# Side-chain replacements in a minibinder against Streptomyces DsbA

## The starting design

The starting design was a 73-residue minibinder that laid two helices against the disulfide bond formation protein DsbA from Streptomyces. All structures and outcomes described here came from computational prediction, and none was tested experimentally.

Target sequence: MNASAAPGPTGPARPVLDVWCDLQCSDCATALTDVRALRERYGDRLEIRLRHFPLAKHKHAYAAAQAAEEAAGQGQGWPYAEAVLARAEELGKGGEKVLLDVAGKLGLDAEEIDTALIDGRHLLAVDADEAEGKAIGVTGTPTYVIGGERLDGGKSQEGLRARIEEITDRLLAGDGSTAG

Starting binder sequence: SKARRRLRRMIRRLREIVYEYKENGGRDKERYVRILRRAKRRMIRYFSDVDDEELEEEAKRVVDELIEEIENA

The binder sat across an acidic, largely helical surface with a short loop at the target's Gly120 and Arg121. On its first helix, Arg6 formed a salt bridge with the target's Asp114, while Arg9 paired with Glu112 and Asp119. Met10 and Arg13 met the loop, and Ile17 rested on the target's Leu123 and Leu124.

On the binder's second helix, Arg31 and Arg34 paired with the target's Asp127, Arg38 with Glu130, and Arg42 with Glu96. Ile35 lay against the target's Leu123 and Asp127, and Tyr46 against Ile118. Each variant was made from, and compared with, the best design so far, called the current lead.

## Leu7 to Phe

Replacing the binder's Leu7 with Phe reduced predicted binding. This first-helix leucine had no lasting contact with the target, and the variant could not be placed reliably. A bulkier ring may have disturbed the binder's own packing, but the contacts offered no explanation.

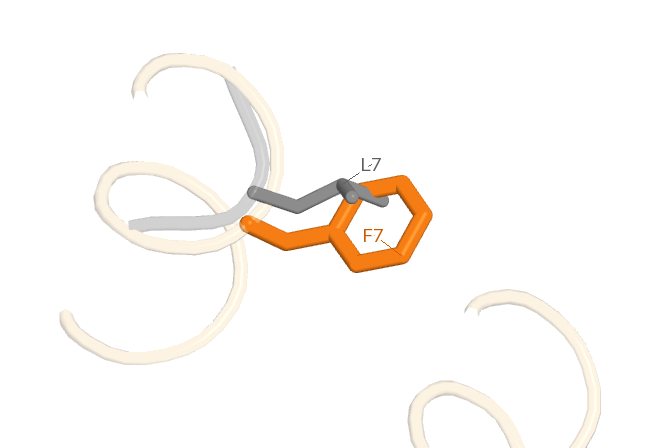
Leu7 to Phe, with no target residue near enough to draw; in the close-ups, old side chains are gray, new ones orange and target residues blue. The close-ups each come from a single predicted structure, whose polar contacts are dashed; the text counts only contacts that most of the models share.

## Arg6 to Lys

With Lys in place of Arg6, the binder was predicted to bind worse. The arginine had lain against the target's Asp114 and Ile118, forming a salt bridge with the aspartate, whereas the variant's position was uncertain. Lysine keeps the charge, so the longer reach or broad hydrogen-bonding tip of arginine probably mattered.

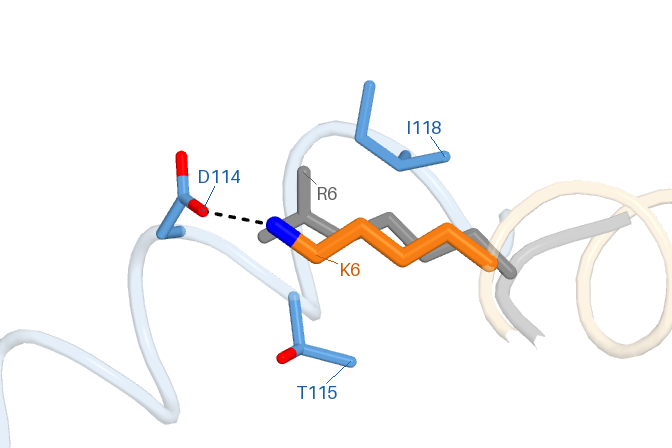
Arg6 to Lys, with the target's Asp114, Thr115 and Ile118.

## Arg6 to Gln

Computed binding went down when Arg6 became Gln. Glutamine can form hydrogen bonds but not a salt bridge to the target's Asp114, and again no dependable binding arrangement emerged. Apparently neither polarity nor charge alone could stand in for arginine. The starting design remained the current lead.

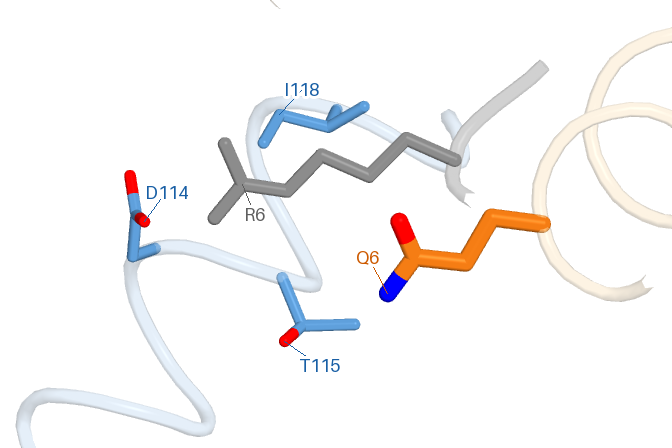
Arg6 to Gln, with the target's Asp114, Thr115 and Ile118.

## Arg13 to Leu and Ile35 to Leu

Replacing both Arg13 and Ile35 with Leu improved predicted binding, and this variant became the current lead. Position 13 gave up a hydrogen bond to the backbone of the target's Gly120 but still touched Arg121, now without a like charge. Leu35 met the target's Leu123 and Asp127, just as isoleucine had.

Elsewhere, the binder's Arg42 gained contact with Leu117, Arg6 stopped packing against Asp114, and Arg34 and Arg38 lost their salt bridges. Charge relief or a better fit could have helped, but this variant could not separate the two replacements.

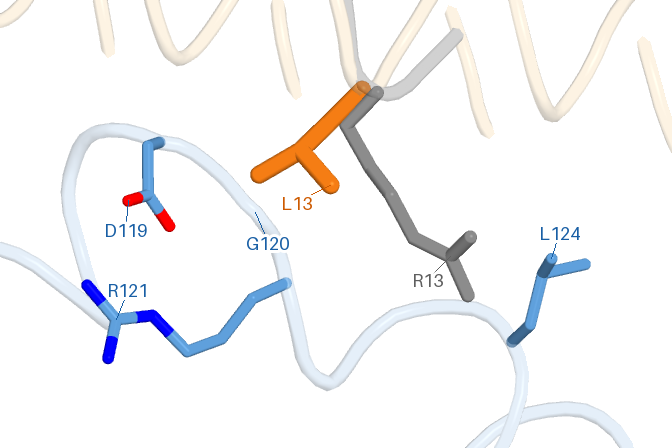
Arg13 to Leu, with the target's Asp119, Gly120, Arg121 and Leu124.

## Phe47 to Tyr

The variant with Phe47 changed to Tyr was predicted to bind better and was carried forward. Neither ring at this second-helix position touched the target consistently. The binder's Arg38 gained contact with the target's Leu123, while Arg6 lost one with Thr115. Any benefit of the added hydroxyl was presumably indirect.

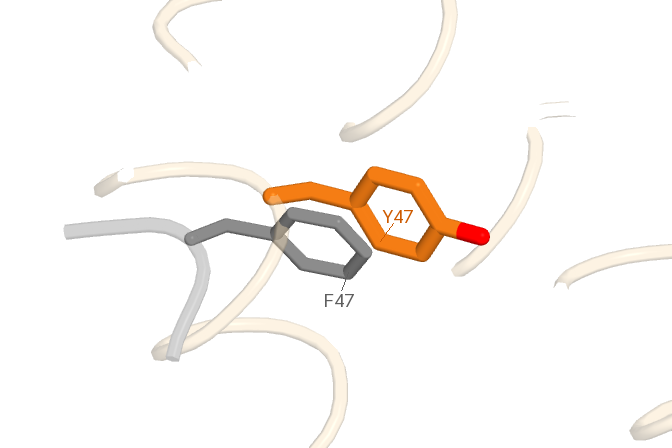
Phe47 to Tyr, with no target residue near enough to draw.

## Leu35 to Ile

Returning Leu35 to Ile sharply reduced predicted binding. Leucine had rested on the target's Leu123 and Asp127, and without it the model could not settle on a placement. Isoleucine branches closer to the backbone, which may have suited the helix or the surface less well. This isolated the value of Leu35 in the current lead, although the starting design had accommodated isoleucine.

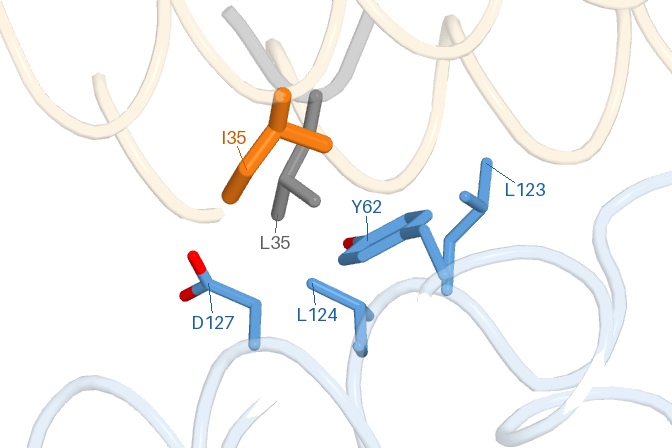
Leu35 to Ile, with the target's Tyr62, Leu123, Leu124 and Asp127.

## Tyr46 to Phe

Changing Tyr46 to Phe made computed binding go down steeply. Both rings lay against the target's Ile118, so the contacts did not account for the loss. The only chemical difference was the hydroxyl, which may have suited the partly exposed edge of the interface.

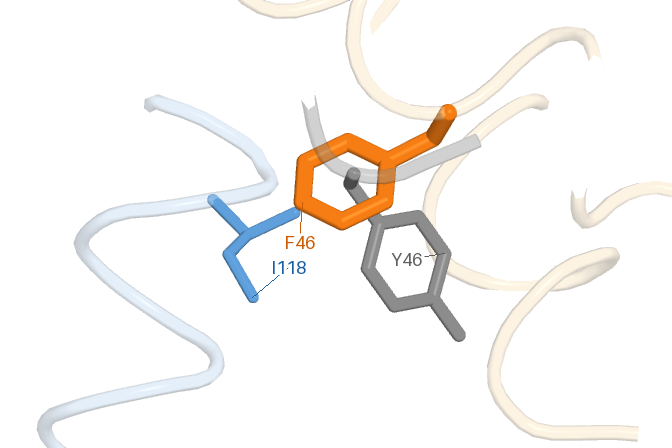
Tyr46 to Phe, with the target's Ile118.

## Glu16 to Asn

Predicted binding was essentially unchanged by replacing Glu16 with Asn, and the current lead was kept. Both first-helix side chains merely grazed the target's Leu124, which suggested that charge and length counted for little at this peripheral position.

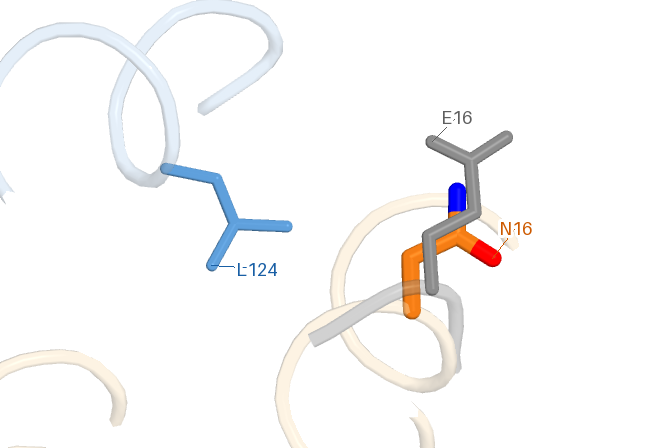
Glu16 to Asn, with the target's Leu124.

## Arg31 to Asp

With Arg31 changed to Asp, the binder was predicted to bind far worse. The arginine had formed a salt bridge with the target's Asp127 and also touched Ala131. The variant had no reliable placement, plausibly because a short, negative side chain turned that attraction into repulsion.

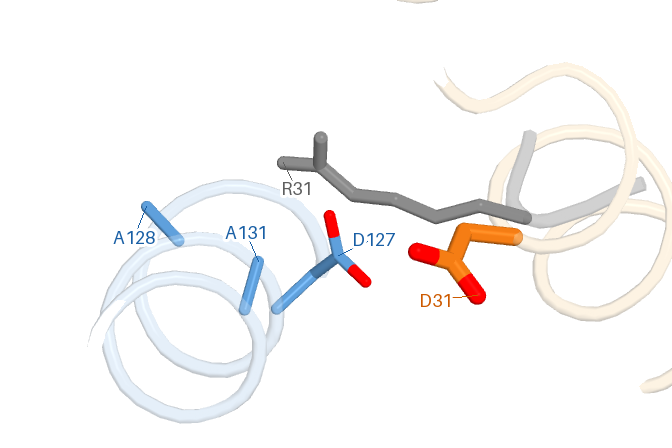
Arg31 to Asp, with the variant laid onto the earlier design's pose beside the target's Asp127, Ala128 and Ala131.

## Leu13 to Arg and Arg42 to Gln

Replacing Leu13 with Arg and Arg42 with Gln greatly reduced predicted binding. Position 13 traded contacts with the target's Asp119 and Arg121 for one with Gly120. Gln42 kept a hydrogen bond to the backbone of Leu117 and added one to Gln66, but lost the salt bridge to Glu96 and the packing against Leu117 and Ile118.

The binder's Arg6 and Met10 gained contacts, while Glu20 and Arg38 lost some. The missing salt bridge and the positive charge restored near the target's Arg121 were both plausible causes, and neither could be singled out.

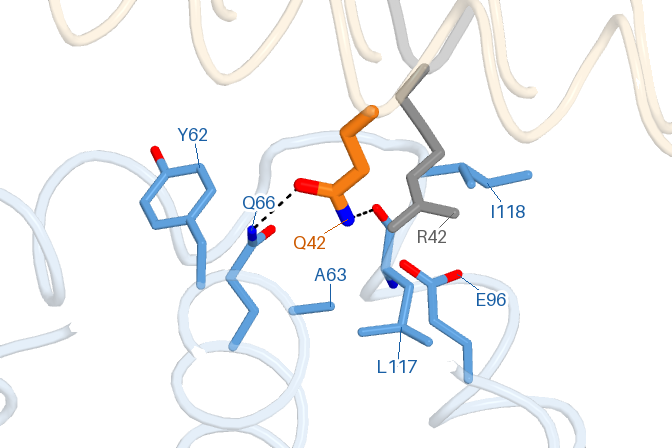
Arg42 to Gln, with the target's Tyr62, Ala63, Gln66, Glu96, Leu117 and Ile118.

## Leu13 to Asn

When Leu13 became Asn, computed binding went up by a large margin, giving a new current lead. Leucine had simply leaned on the target's Asp119 and Arg121. Asparagine hydrogen-bonded to both the side chain and the backbone of Asp119 while nestling against Gly120 and Arg121.

A short, neutral amide seemed well matched to this spot, supplying polar partners without bringing positive charge near the target's arginine. The binder's Arg6 also gained salt bridges to Glu111 and Asp114 and contact with Thr115, suggesting that the first helix was better seated.

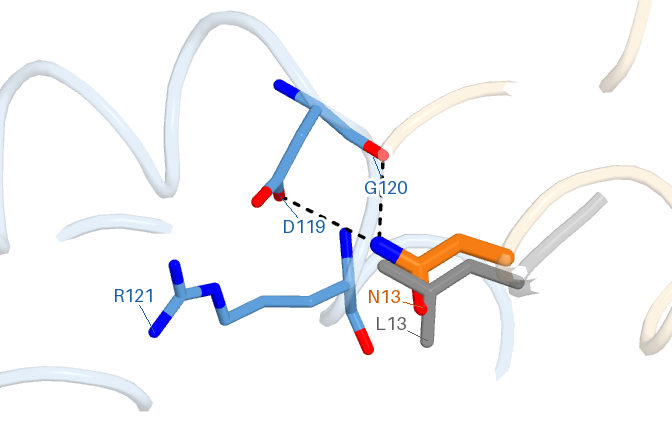
Leu13 to Asn, with the target's Asp119, Gly120 and Arg121.

## Met10 to Phe

Putting Phe in place of Met10 left predicted binding about the same, and the replacement was not kept. Either side chain rested on the target's Asp119, and a new contact between the binder's Met43 and the target's Ile118 brought no evident benefit. The position appeared to accept either large hydrophobic residue.

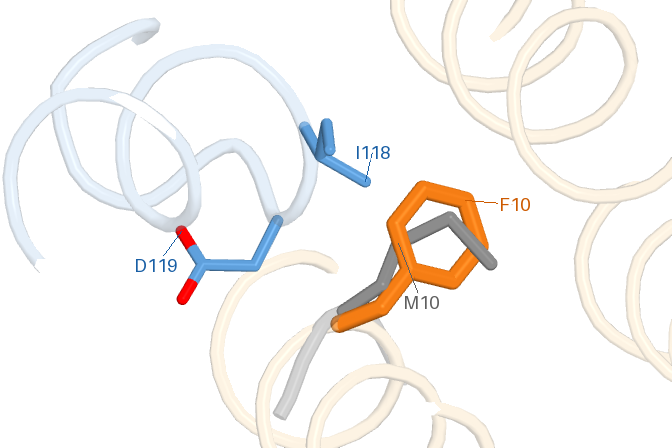
Met10 to Phe, with the target's Ile118 and Asp119.

## Arg6 to Met and Ile17 to Asn

The variant combining Arg6 to Met with Ile17 to Asn was predicted to bind much worse. Arg6 had engaged the target's Glu111, Asp114, Thr115 and Ile118, while Ile17 had covered Leu123 and Leu124. Neither new residue held a contact, the binder shifted, and its Arg9 no longer packed against Asp119. Charged and hydrophobic anchors went together, so their separate shares remained unknown.

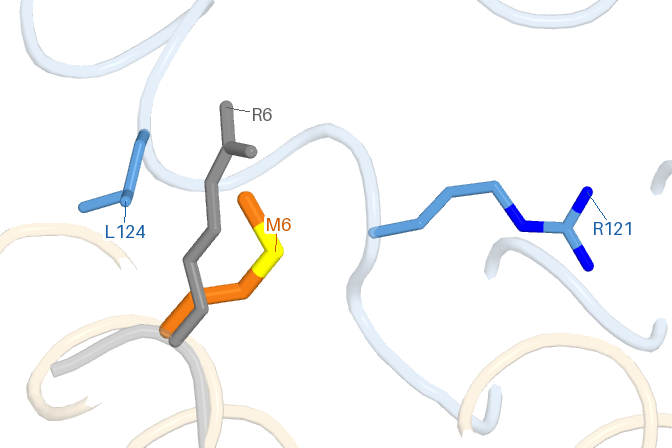
Arg6 to Met, with the old binder laid onto the new pose beside the target's Arg121 and Leu124.

## Arg9 to Lys

Computed binding held roughly steady when Arg9 was replaced with Lys, so the current lead stayed. Lysine lost the salt bridge to the target's Glu112 but still lay against Asp119, near the like charge of Arg121. That bridge seemed dispensable, in contrast to the sensitivity of position 6 to the same replacement.

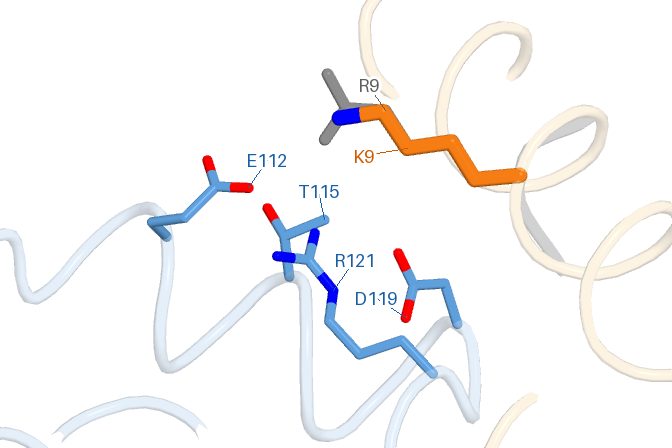
Arg9 to Lys, with the target's Glu112, Thr115, Asp119 and Arg121.

## Tyr19 to Ala and Arg42 to Pro

Predicted binding was reduced by changing Tyr19 to Ala and Arg42 to Pro. Position 19 had no persistent target contact in either form. Pro42 only brushed the target's Leu117, giving up the salt bridge to Glu96 and contact with Ile118. The binder's Arg6 also lost its bridge to Glu111, and Arg31 its packing against Asp127. Proline tends to disrupt helices, making it a likely contributor, though an effect of Ala19 could not be excluded.

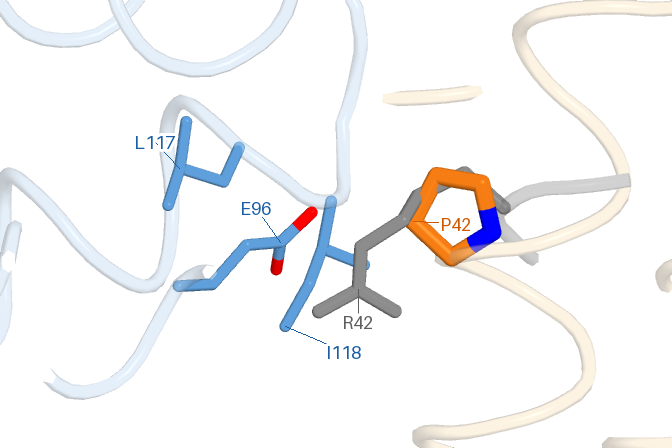
Arg42 to Pro, with the target's Glu96, Leu117 and Ile118.

## The final design

The best design overall carried Asn13, Leu35 and Tyr47. It was predicted to bind far better than the starting design, with a confidently modelled interface.

Final binder sequence: SKARRRLRRMIRNLREIVYEYKENGGRDKERYVRLLRRAKRRMIRYYSDVDDEELEEEAKRVVDELIEEIENA

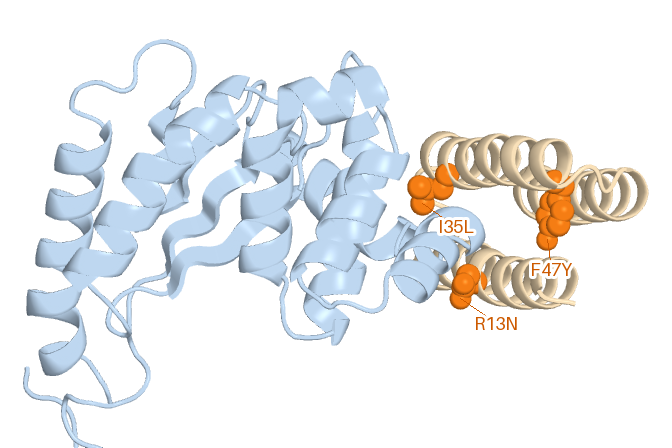
The whole final complex, with the target pale blue, the binder pale orange and side chains that differ from the start as orange spheres.

## What this target wants from a binder

The predictions favored positive side chains facing the target's acidic groups: Arg6 at Glu111 and Asp114, Arg31 at Asp127, and Arg42 at Glu96, though position 42 was never changed alone. At position 13 they favored a small, neutral hydrogen-bonding residue, Asn, against Asp119 and the adjoining loop.

The target's hydrophobic patches were covered by the binder's Ile17 and Leu35 around Leu123, and by Tyr46 at Ile118. Tyr was preferred to Phe at both 46 and 47, for reasons the contacts did not reveal. Positions 9, 10 and 16 each tolerated the replacement tried.

The predictions argued against replacing Arg6, even with Lys, placing a negative charge opposite Asp127, or using Phe at 7 or Ile at 35. Less certainly, because they came from paired replacements, they also discouraged Arg at 13, a polar residue at 17, and Gln or Pro at 42.